The target is the HTH crp-type domain of the cyclic AMP receptor protein from Thermus thermophilus.

Target sequence: EEARNRVAYALLKLLRQGLGPLFQIRHHELAALAGTSRETVSRVLHALAEEGVVRLGPGTVEVREAA

Starting antibody Fv, with heavy (HC) and light (LC) chains each numbered sequentially: VH: QVQLQQWGAGLLKPSETLSLTCAVYGGSFSSYDWSWIRQPPGKGLEWIGEIDHNGNTDYNPSLKSRVTMSVDTSKNQFSLKVSSVTAADTAVYFCARVSGTEDYFDVWGKGTTVTVSS VL: QSVLTQPPSASGTPGQRVSISCSGSSSNIGAFYVWWYQQLPGTAPKLLIFNDNKRPSGVPDRFSGSKSGTSASLAISGLRSEDEADYYCAAPDLRTRGVVFGTGTKVTVL

Co-folded model of the target and the binder:
């Protein structure tokens, strides 16, 4: 939950800066912003993707709006 | 020890601009973000937005077109303007300190009642 | 749009336990920590619980928070007359890019 919060907040801060909602960002780069490991970011992003919060692609993370 | 004191005009006519100021005493201004939250009579809390000491803002999307926040770092103050007010903007307006890098509000002002006449 | 749903009221007698639910979505409670605020009549809100279940200094341990999935809960054990107040949950939301508050629960001590 702490790792999930850190990754989500990193995405939120990028969104608030007017970046996204489709980000060209690698998992290790997001890990640096979130203050956690690449492996943790990958796990959290895949969990968020399963819940429909994000969409993942090659070198991309997209924060989805509600359907 | 940190105290927030807020002021501004409390009675407005429709279409006027609401203007409130919050002063920060007894603490660091530049180490925190600052927020405005409002509460219509008998209703719940609504986040308006937040601002950092450099003037970067984030606003509630439902209010964004009418809201402007600003800082005056020389006076440790931040301000709220809401344009084109209607009766729906009648509320108690609170300023608050945003704790660290997270969005919770750990110090609050006492509130300013703003009434927009019908 | 996104809002955190709470029951409008809850009540108990002194000494009882009262629980307040807070229902959200994967873009807010499911992704972020939840915070709780207490608002005594005629006063500004005060931070009561942060980061799901942590108490700031000065908040009695009879206040506790929990979270499961996209829902959170505040419990008040040993209910006292001074706990009569409105209670709000809050969380950031990725969809709206801001902070969303719960609808609020008025706790009445009978």
């Amino acid at each position: 939950e702490e790792a999930r919060n850190r990754v989500a907040y990193a995405l939120l801060k990028l969104l608030r800066q007017g970046l996204g909602p489709l980000f060209q960002i690698r998992h290790h780069e997001l890990a640096a912003l979130a203050g956690t490991s690449r492996e943790t970011v990958s796990r959290v992003l895949h969990a968020l993707a399963e819940e429909g919060v994000v969409r993942l692609g090659p070198g991309t993370v997209e924060v989805r709006e509600a359907a | 020890q940190v105290q927030l004191q807020q002021w501004g005009a409390g009675l407005l006519k429709p279409s006027e601009t609401l203007s409130l100021t919050c002063a920060v005493y007894g603490g660091s201004f530049s180490s925190y973000d600052w927020s405005w939250i409002r509460q219509p009579p008998g209703k719940g809390l609504e986040w308006i937005g937040e601002i950092d000491h450099n003037g970067n803002t984030d606003y509630n999307p439902s209010l964004k077109s009418r809201v402007t926040m600003s800082v005056d770092t020389s006076k440790n103050q931040f301000s709220l303007k809401v344009s084109s007010v209607t009766a729906a903007d009648t509320a108690v307006y609170f300023c608050a300190r945003v704790s660290g890098t997270e969005d919770y509000f750990d110090v609050w002002g006492k509130g300013t009642t703003v009434t927009v006449s019908s | 749009q996104s809002v955190l749903t709470q029951p409008p009221s809850a009540s108990g007698t002194p000494g009882q336990r009262v629980s307040i639910s807070c229902s959200g979505s994967s873009s807010n409670i499911g992704a972020f920590y939840v915070w709780w605020y207490q608002q005594l009549p005629g006063t500004a809100p005060k931070l009561l619980i942060f980061n799901d279940n942590k108490r700031p200094s000065g908040v009695p341990d009879r206040f506790s928070g929990s979270k499961s999935g996209t829902s959170a809960s505040l419990a008040i054990s040993g209910l006292r007359s001074e706990d009569e107040a409105d209670y709000y949950c809050a969380a950031p939301d990725l969809r709206t890019r801001g902070v969303v508050f719960g609808t609020g629960t008025k706790v009445t001590v009978l």

Every structure and binding outcome here is computed, and none is measured.

What happens on changing HC glutamate 102 to glycine, HC aspartate 103 to tyrosine, LC alanine 31 to valine and LC proline 92 to leucine? Only HC Asp103 is firmly engaged, hydrogen-bonding to target Tyr9 and forming a salt bridge with target Arg16. Computed binding goes down. HC Tyr103 lies against both residues but has no charge, and LC Tyr33 loses target Glu2 and Asn5, which may outweigh new packing by LC Val31 and Leu92.

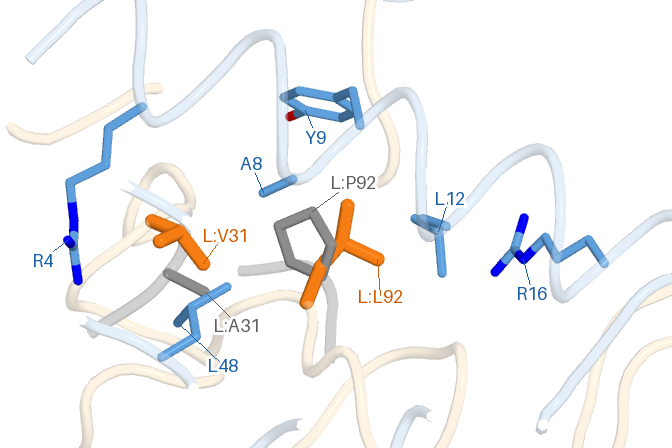
LC alanine 31 to valine and proline 92 to leucine, with old side chains gray, new ones orange and target residues, including Ala8, Tyr9 and Leu12, blue. These views use one predicted model apiece and draw its polar contacts as dashes; the description keeps to bonds found in a majority of the models.

What about HC phenylalanine 105 to methionine, which has no lasting target contact to begin with, plus LC glycine 98 to alanine, at the edge of target Arg16? The design ranks higher, and both edits carry forward. Neither position gains a contact, so the interface offers no clear explanation.

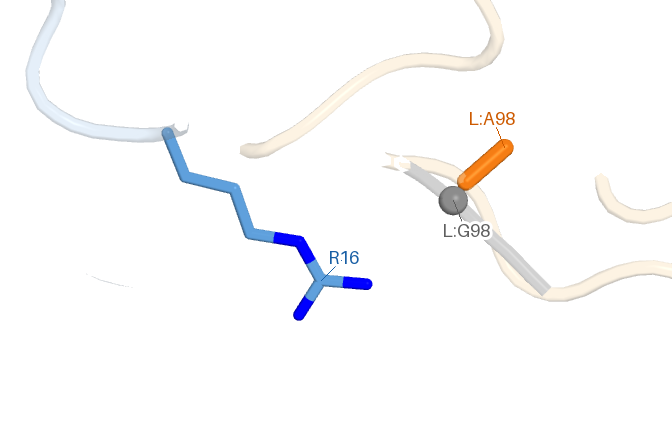
LC glycine 98 to alanine beside target Arg16.

How does the design respond to LC phenylalanine 32 to tyrosine, aspartate 93 to isoleucine, arginine 95 to glutamate and arginine 97 to leucine? LC Phe32 covers target Ala8, Tyr9 and Leu12, LC Asp93 grazes that leucine, and both arginines hydrogen-bond to the target backbone. The predicted loss is large. No reliable bound arrangement emerges, so the cause cannot be traced.

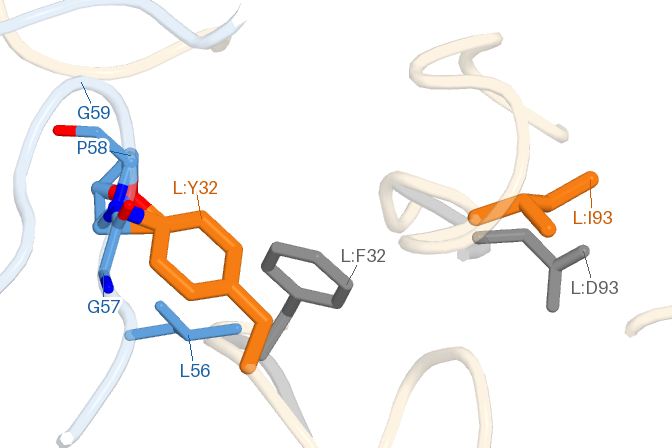
LC phenylalanine 32 to tyrosine and aspartate 93 to isoleucine near target Leu56 to Gly59, with the old binder overlaid on the new pose.

What follows from HC asparagine 56 to serine, glycine 100 to valine, glutamate 102 to aspartate and aspartate 103 to glycine? The first two make no stable contact, while HC Glu102 bonds to target Asn5 and HC Asp103 holds target Tyr9 and Arg16. The modelled interaction gets weaker. The HC Val100 backbone bonds to target Lys13, but apparently cannot make up for the lost links to target Asn5 and Arg16.

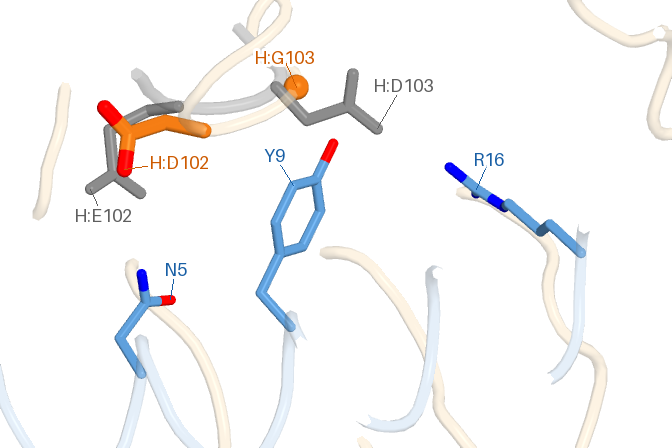
HC aspartate 103 to glycine and glutamate 102 to aspartate near target Asn5, Tyr9 and Arg16.

Where do HC aspartate 58 to threonine, serine 99 to valine and threonine 101 to aspartate lead, together with LC serine 27 to tryptophan? HC Asp58 pairs with target Arg16, LC Ser27 brushes target Val53, and the others lack steady contacts. There is a slight predicted gain, making this the best design so far. LC Trp27 spreads over target Val53 and Arg64, possibly offsetting the salt bridge that HC Thr58 gives up.

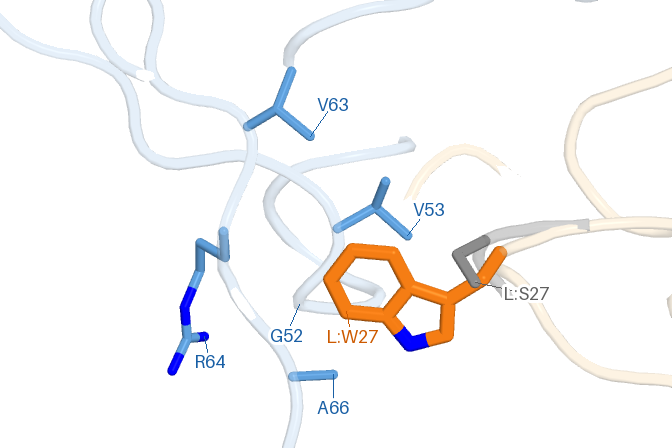
LC serine 27 to tryptophan near target Val53 and Arg64.

What if the next round reverts HC threonine 58 to aspartate, HC aspartate 101 to threonine and LC tryptophan 27 to serine, and adds LC alanine 31 to valine? HC Thr58 rests on target Arg16 and LC Trp27 on target Val53 and Arg64, while the others touch only lightly. This ranks lower. The salt bridge returns and LC Val31 meets target Ala8 and Leu48, but losing the broad tryptophan ring may matter more.

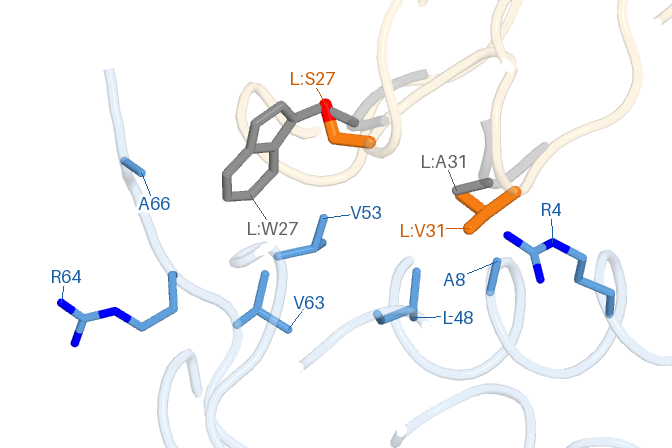
LC alanine 31 to valine and tryptophan 27 to serine near target Ala8, Leu48 and Val53.

How do HC glycine 100 to valine, HC glutamate 102 to threonine and LC aspartate 52 to asparagine fare? The HC Gly100 backbone bonds to target Tyr9, which HC Glu102 grazes, and LC Asp52 sits near the negatively charged target Glu1. Computed binding goes up, and all three edits are kept. HC Thr102 takes over the backbone bond, and neutral LC Asn52 plausibly relieves repulsion, though no edit is tested alone.

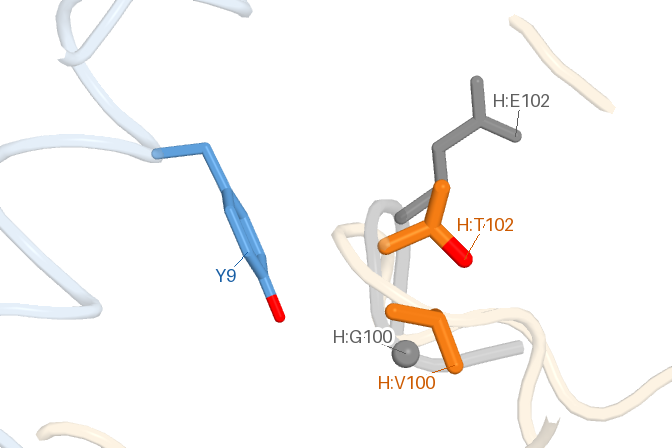
HC glutamate 102 to threonine and glycine 100 to valine beside target Tyr9.

What comes of HC aspartate 103 to glutamine, LC tryptophan 27 to serine and LC arginine 95 to valine? HC Asp103 holds target Tyr9 and Arg16, LC Trp27 engages target Val53 and the Arg64 backbone, and LC Arg95 is now free. The design ranks worse. HC Gln103 hydrogen-bonds to both partners and LC Val95 finds target Arg64 to Ala66, but the missing charge and ring probably cost more.

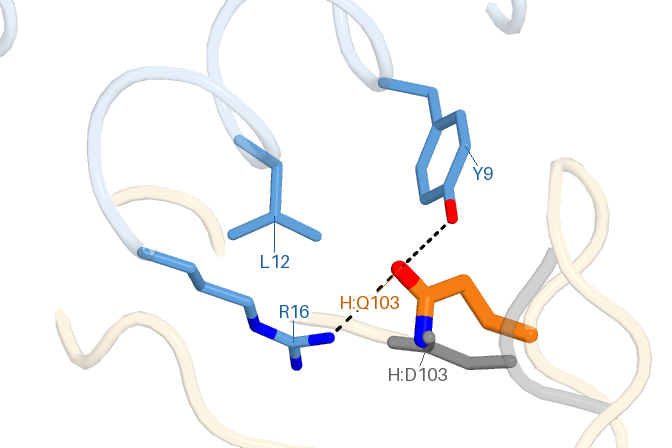
HC aspartate 103 to glutamine near target Tyr9, Leu12 and Arg16.

And HC aspartate 101 to threonine, LC phenylalanine 32 to glutamate and LC arginine 95 to lysine? HC Asp101 now forms a salt bridge with target Lys13, LC Phe32 covers target Ala8, Tyr9 and Leu12, and LC Arg95 has no steady partner. Computed binding goes down sharply. The bridge disappears, and LC Glu32 bonds to the target Tyr9 backbone but leaves Leu12. A charge probably sits poorly on this largely nonpolar patch.

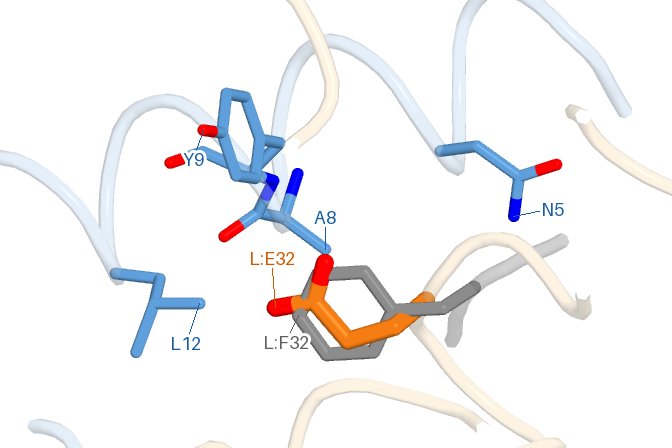
LC phenylalanine 32 to glutamate near target Ala8, Tyr9 and Leu12.

What is the effect of LC tryptophan 27 to glutamate and tyrosine 33 to serine? The tryptophan lies on target Val53, and the tyrosine on target Glu1, Glu2 and Asn5. The result is a predicted loss. LC Ser33 retains the backbone bond to target Asn5, but the packing of both rings is gone, which is the likely cause.

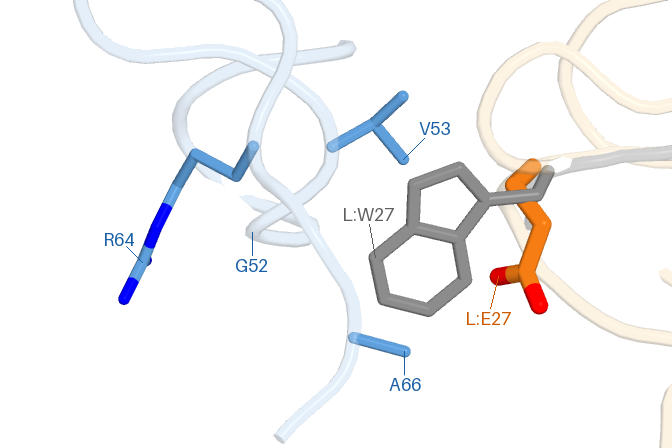
LC tryptophan 27 to glutamate near target Val53 and Arg64.

How about HC aspartate 101 to tyrosine, HC aspartate 103 to tryptophan and LC phenylalanine 32 to leucine? The aspartates pair with target Lys13 and Arg16, and the phenylalanine spans target Ala8, Tyr9 and Leu12. The modelled interaction gets much weaker. HC Trp103 packs widely along the helix, yet both salt bridges vanish and LC Leu32 falls short of target Leu12. Added bulk seems a poor substitute.

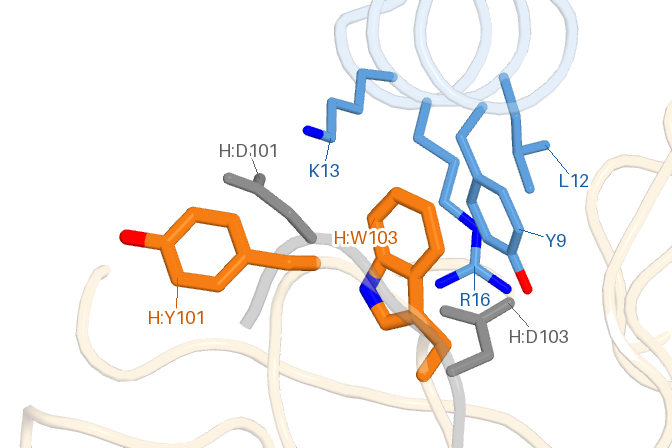
HC aspartate 103 to tryptophan and aspartate 101 to tyrosine near target Tyr9, Lys13 and Arg16.

What do HC asparagine 54 to serine, HC aspartate 103 to glycine and LC tryptophan 27 to serine do? HC Asn54 has no stable contact, whereas HC Asp103 holds target Tyr9 and Arg16, and LC Trp27 target Val53 and Arg64. The rank is about unchanged, and the edits are not kept. Those contacts largely disappear, but LC Pro92 and Leu94 gain packing against target Leu12 and Val53 respectively, which may compensate.

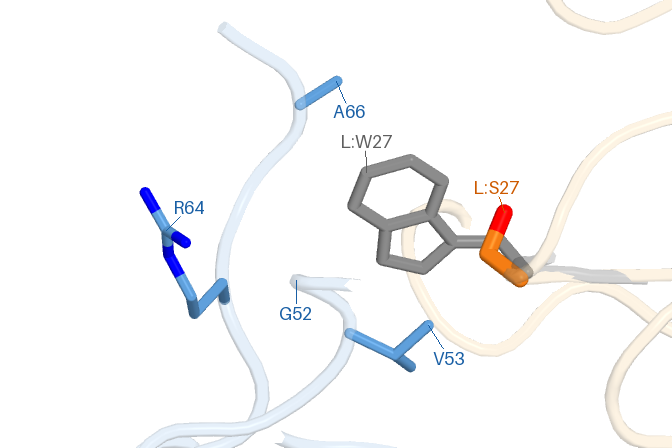
LC tryptophan 27 to serine near target Val53 and Arg64.

What happens with HC glutamate 50 to aspartate and LC alanine 98 to tyrosine? The glutamate forms a salt bridge with target Arg16, which the alanine only skims. Computed binding holds roughly level, so the best design so far stands. The shorter HC Asp50 no longer reaches, and LC Tyr98 adds no real contact. This bridge may be dispensable while HC Asp103 serves the same arginine.

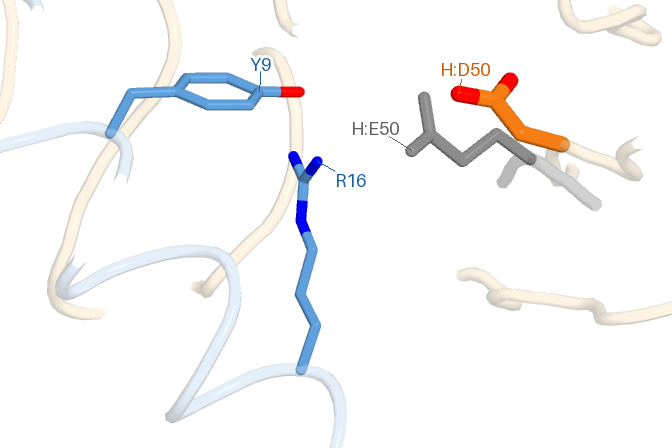
HC glutamate 50 to aspartate near target Tyr9 and Arg16.

How does a round of HC threonine 58 to aspartate, HC aspartate 101 to threonine and LC alanine 31 to valine turn out? The old residues respectively touch target Arg16, pair with target Lys13 and graze the area around target Ala8. It ranks about the same and is set aside. HC Asp58 bridges to both basic residues, perhaps replacing the bridges lost from HC Asp101 and Glu50. These edits ranked lower earlier when LC Trp27 was also removed, hinting at that ring's value, although the background differs.

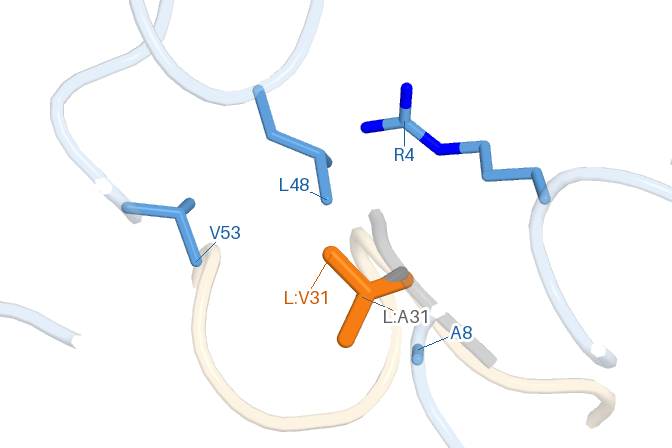
LC alanine 31 to valine near target Ala8, Leu48 and Val53.

What of HC threonine 58 to tryptophan and LC leucine 94 to glutamine? The threonine rests against target Arg16, and the leucine against target Leu11 and Leu12. A large predicted loss follows. Both new residues bond to the target backbone, but LC Gln94 leaves target Leu11 and HC Glu50 loses its salt bridge. Either a polar group among leucines or crowding around target Arg16 could be responsible.

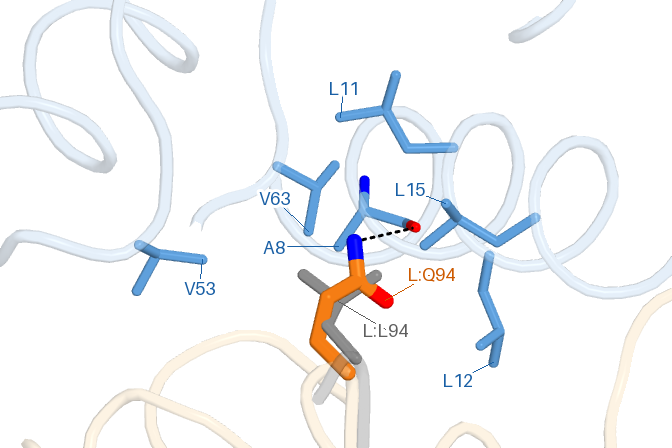
LC leucine 94 to glutamine near target Ala8, Leu11 and Leu12.

Where does the design land with HC aspartate 101 to threonine plus LC alanine 31 to valine, phenylalanine 32 to leucine and arginine 97 to serine? HC Asp101 pairs with target Lys13, LC Ala31 brushes the helix that LC Phe32 covers, and LC Arg97 holds target Leu15 and Arg16. It ranks lower. LC Val31 gains target Asn5 and Ala8, but the edited positions let go of target Lys13, Leu12 and Leu15, probably the greater cost.

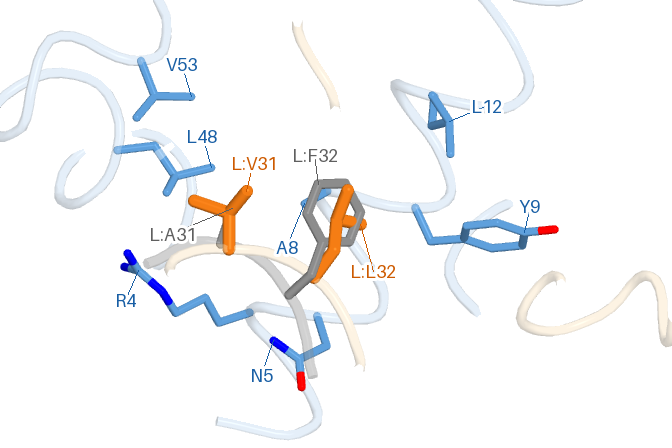
LC phenylalanine 32 to leucine and alanine 31 to valine near target Ala8, Tyr9 and Leu12.

What do HC aspartate 103 to glycine and LC tryptophan 27 to serine do as a pair? Again the aspartate starts on target Tyr9 and Arg16, and the tryptophan on target Val53 and Arg64. Computed binding goes down. LC Ser27 still meets target Val53, but HC positions 101 and 103 lose their salt bridges, a plausible cost. The contacts do not explain why the same pair holds level alongside HC asparagine 54 to serine.

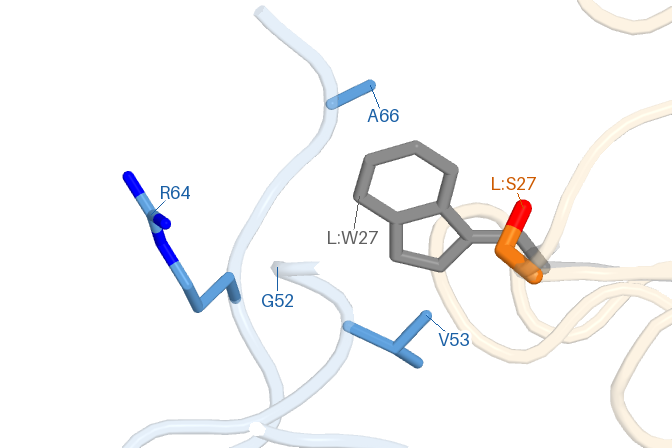
LC tryptophan 27 to serine near target Gly52, Val53 and Arg64.

What results from HC aspartate 101 to valine, HC aspartate 103 to valine, LC alanine 98 to phenylalanine and LC valine 99 to tyrosine? The aspartates pair with target Lys13 and Arg16, and both LC residues just skim that arginine. The design ranks far worse. HC Val103 still leans on target Tyr9, but the new rings gain no grip, so the two lost salt bridges are a likely explanation.

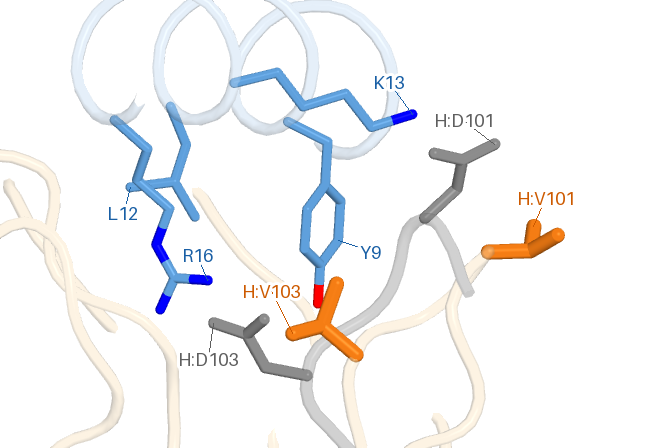
HC aspartate 103 to valine and aspartate 101 to valine near target Tyr9, Lys13 and Arg16.

How do LC tryptophan 27 to glutamine and leucine 94 to tyrosine compare? The tryptophan engages target Val53 and Arg64, and the leucine target Leu11 and Leu12. The modelled interaction is about as strong, and neither edit is adopted. LC Gln27 bonds to the backbone of its predecessor's partners, while LC Tyr94 extends to target Leu15, Val53 and Val63, possibly balancing the lost tryptophan.

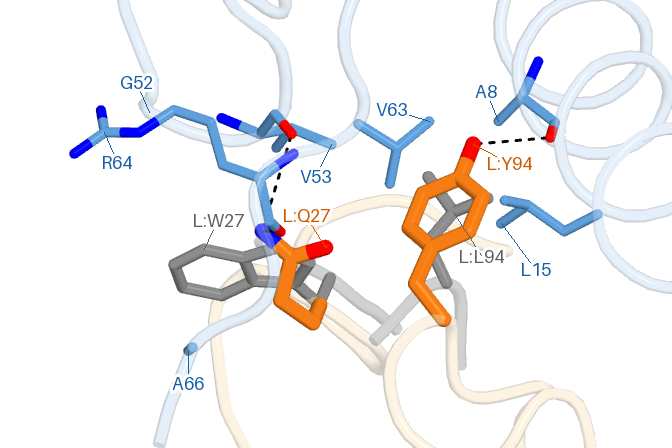
LC leucine 94 to tyrosine and tryptophan 27 to glutamine near target Leu15, Val53 and Arg64.

The best design overall combines the edits of rounds two, five and seven, and its predicted binding ranks far better than that of the starting antibody.

Final sequence: VH: QVQLQQWGAGLLKPSETLSLTCAVYGGSFSSYDWSWIRQPPGKGLEWIGEIDHNGNTTYNPSLKSRVTMSVDTSKNQFSLKVSSVTAADTAVYFCARVVVDTDYMDVWGKGTTVTVSS VL: QSVLTQPPSASGTPGQRVSISCSGSSWNIGAFYVWWYQQLPGTAPKLLIFNNNKRPSGVPDRFSGSKSGTSASLAISGLRSEDEADYYCAAPDLRTRAVVFGTGTKVTVL

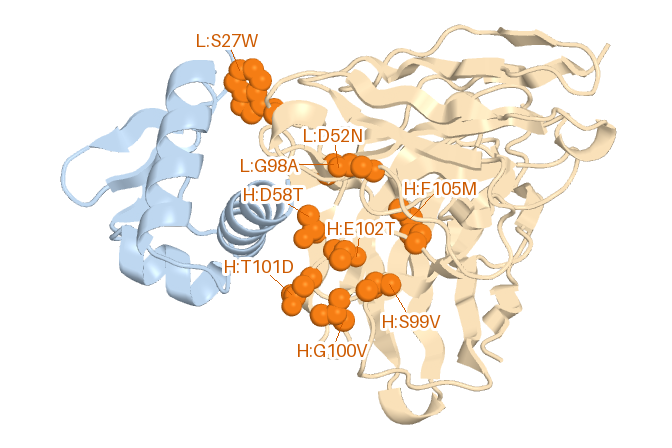
The final complex, with the target pale blue, the binder pale orange and side chains that differ from the start as orange spheres.

The predictions favor a binder that covers the nonpolar face formed by target Ala8, Tyr9, Leu11 and Leu12, using phenylalanine at LC 32 and leucine, or perhaps tyrosine, at LC 94. Around this center, they favor LC Tyr33 against target Glu1, Glu2 and Asn5, LC Arg97 against target Leu15, and a residue at LC 27 that reaches target Val53 and Arg64, as tryptophan does.

Target Lys13 and Arg16 are best met by acidic side chains, here HC Asp101, Asp103 and Glu50, although individual bridges can sometimes be traded away. A neutral residue at LC 52 appears to suit target Glu1. Since all edits come in groups, the cautions are inferences: avoid a charged or smaller side chain at LC 32, a polar amide at LC 94, and replacing both HC Asp101 and Asp103 with hydrophobic residues.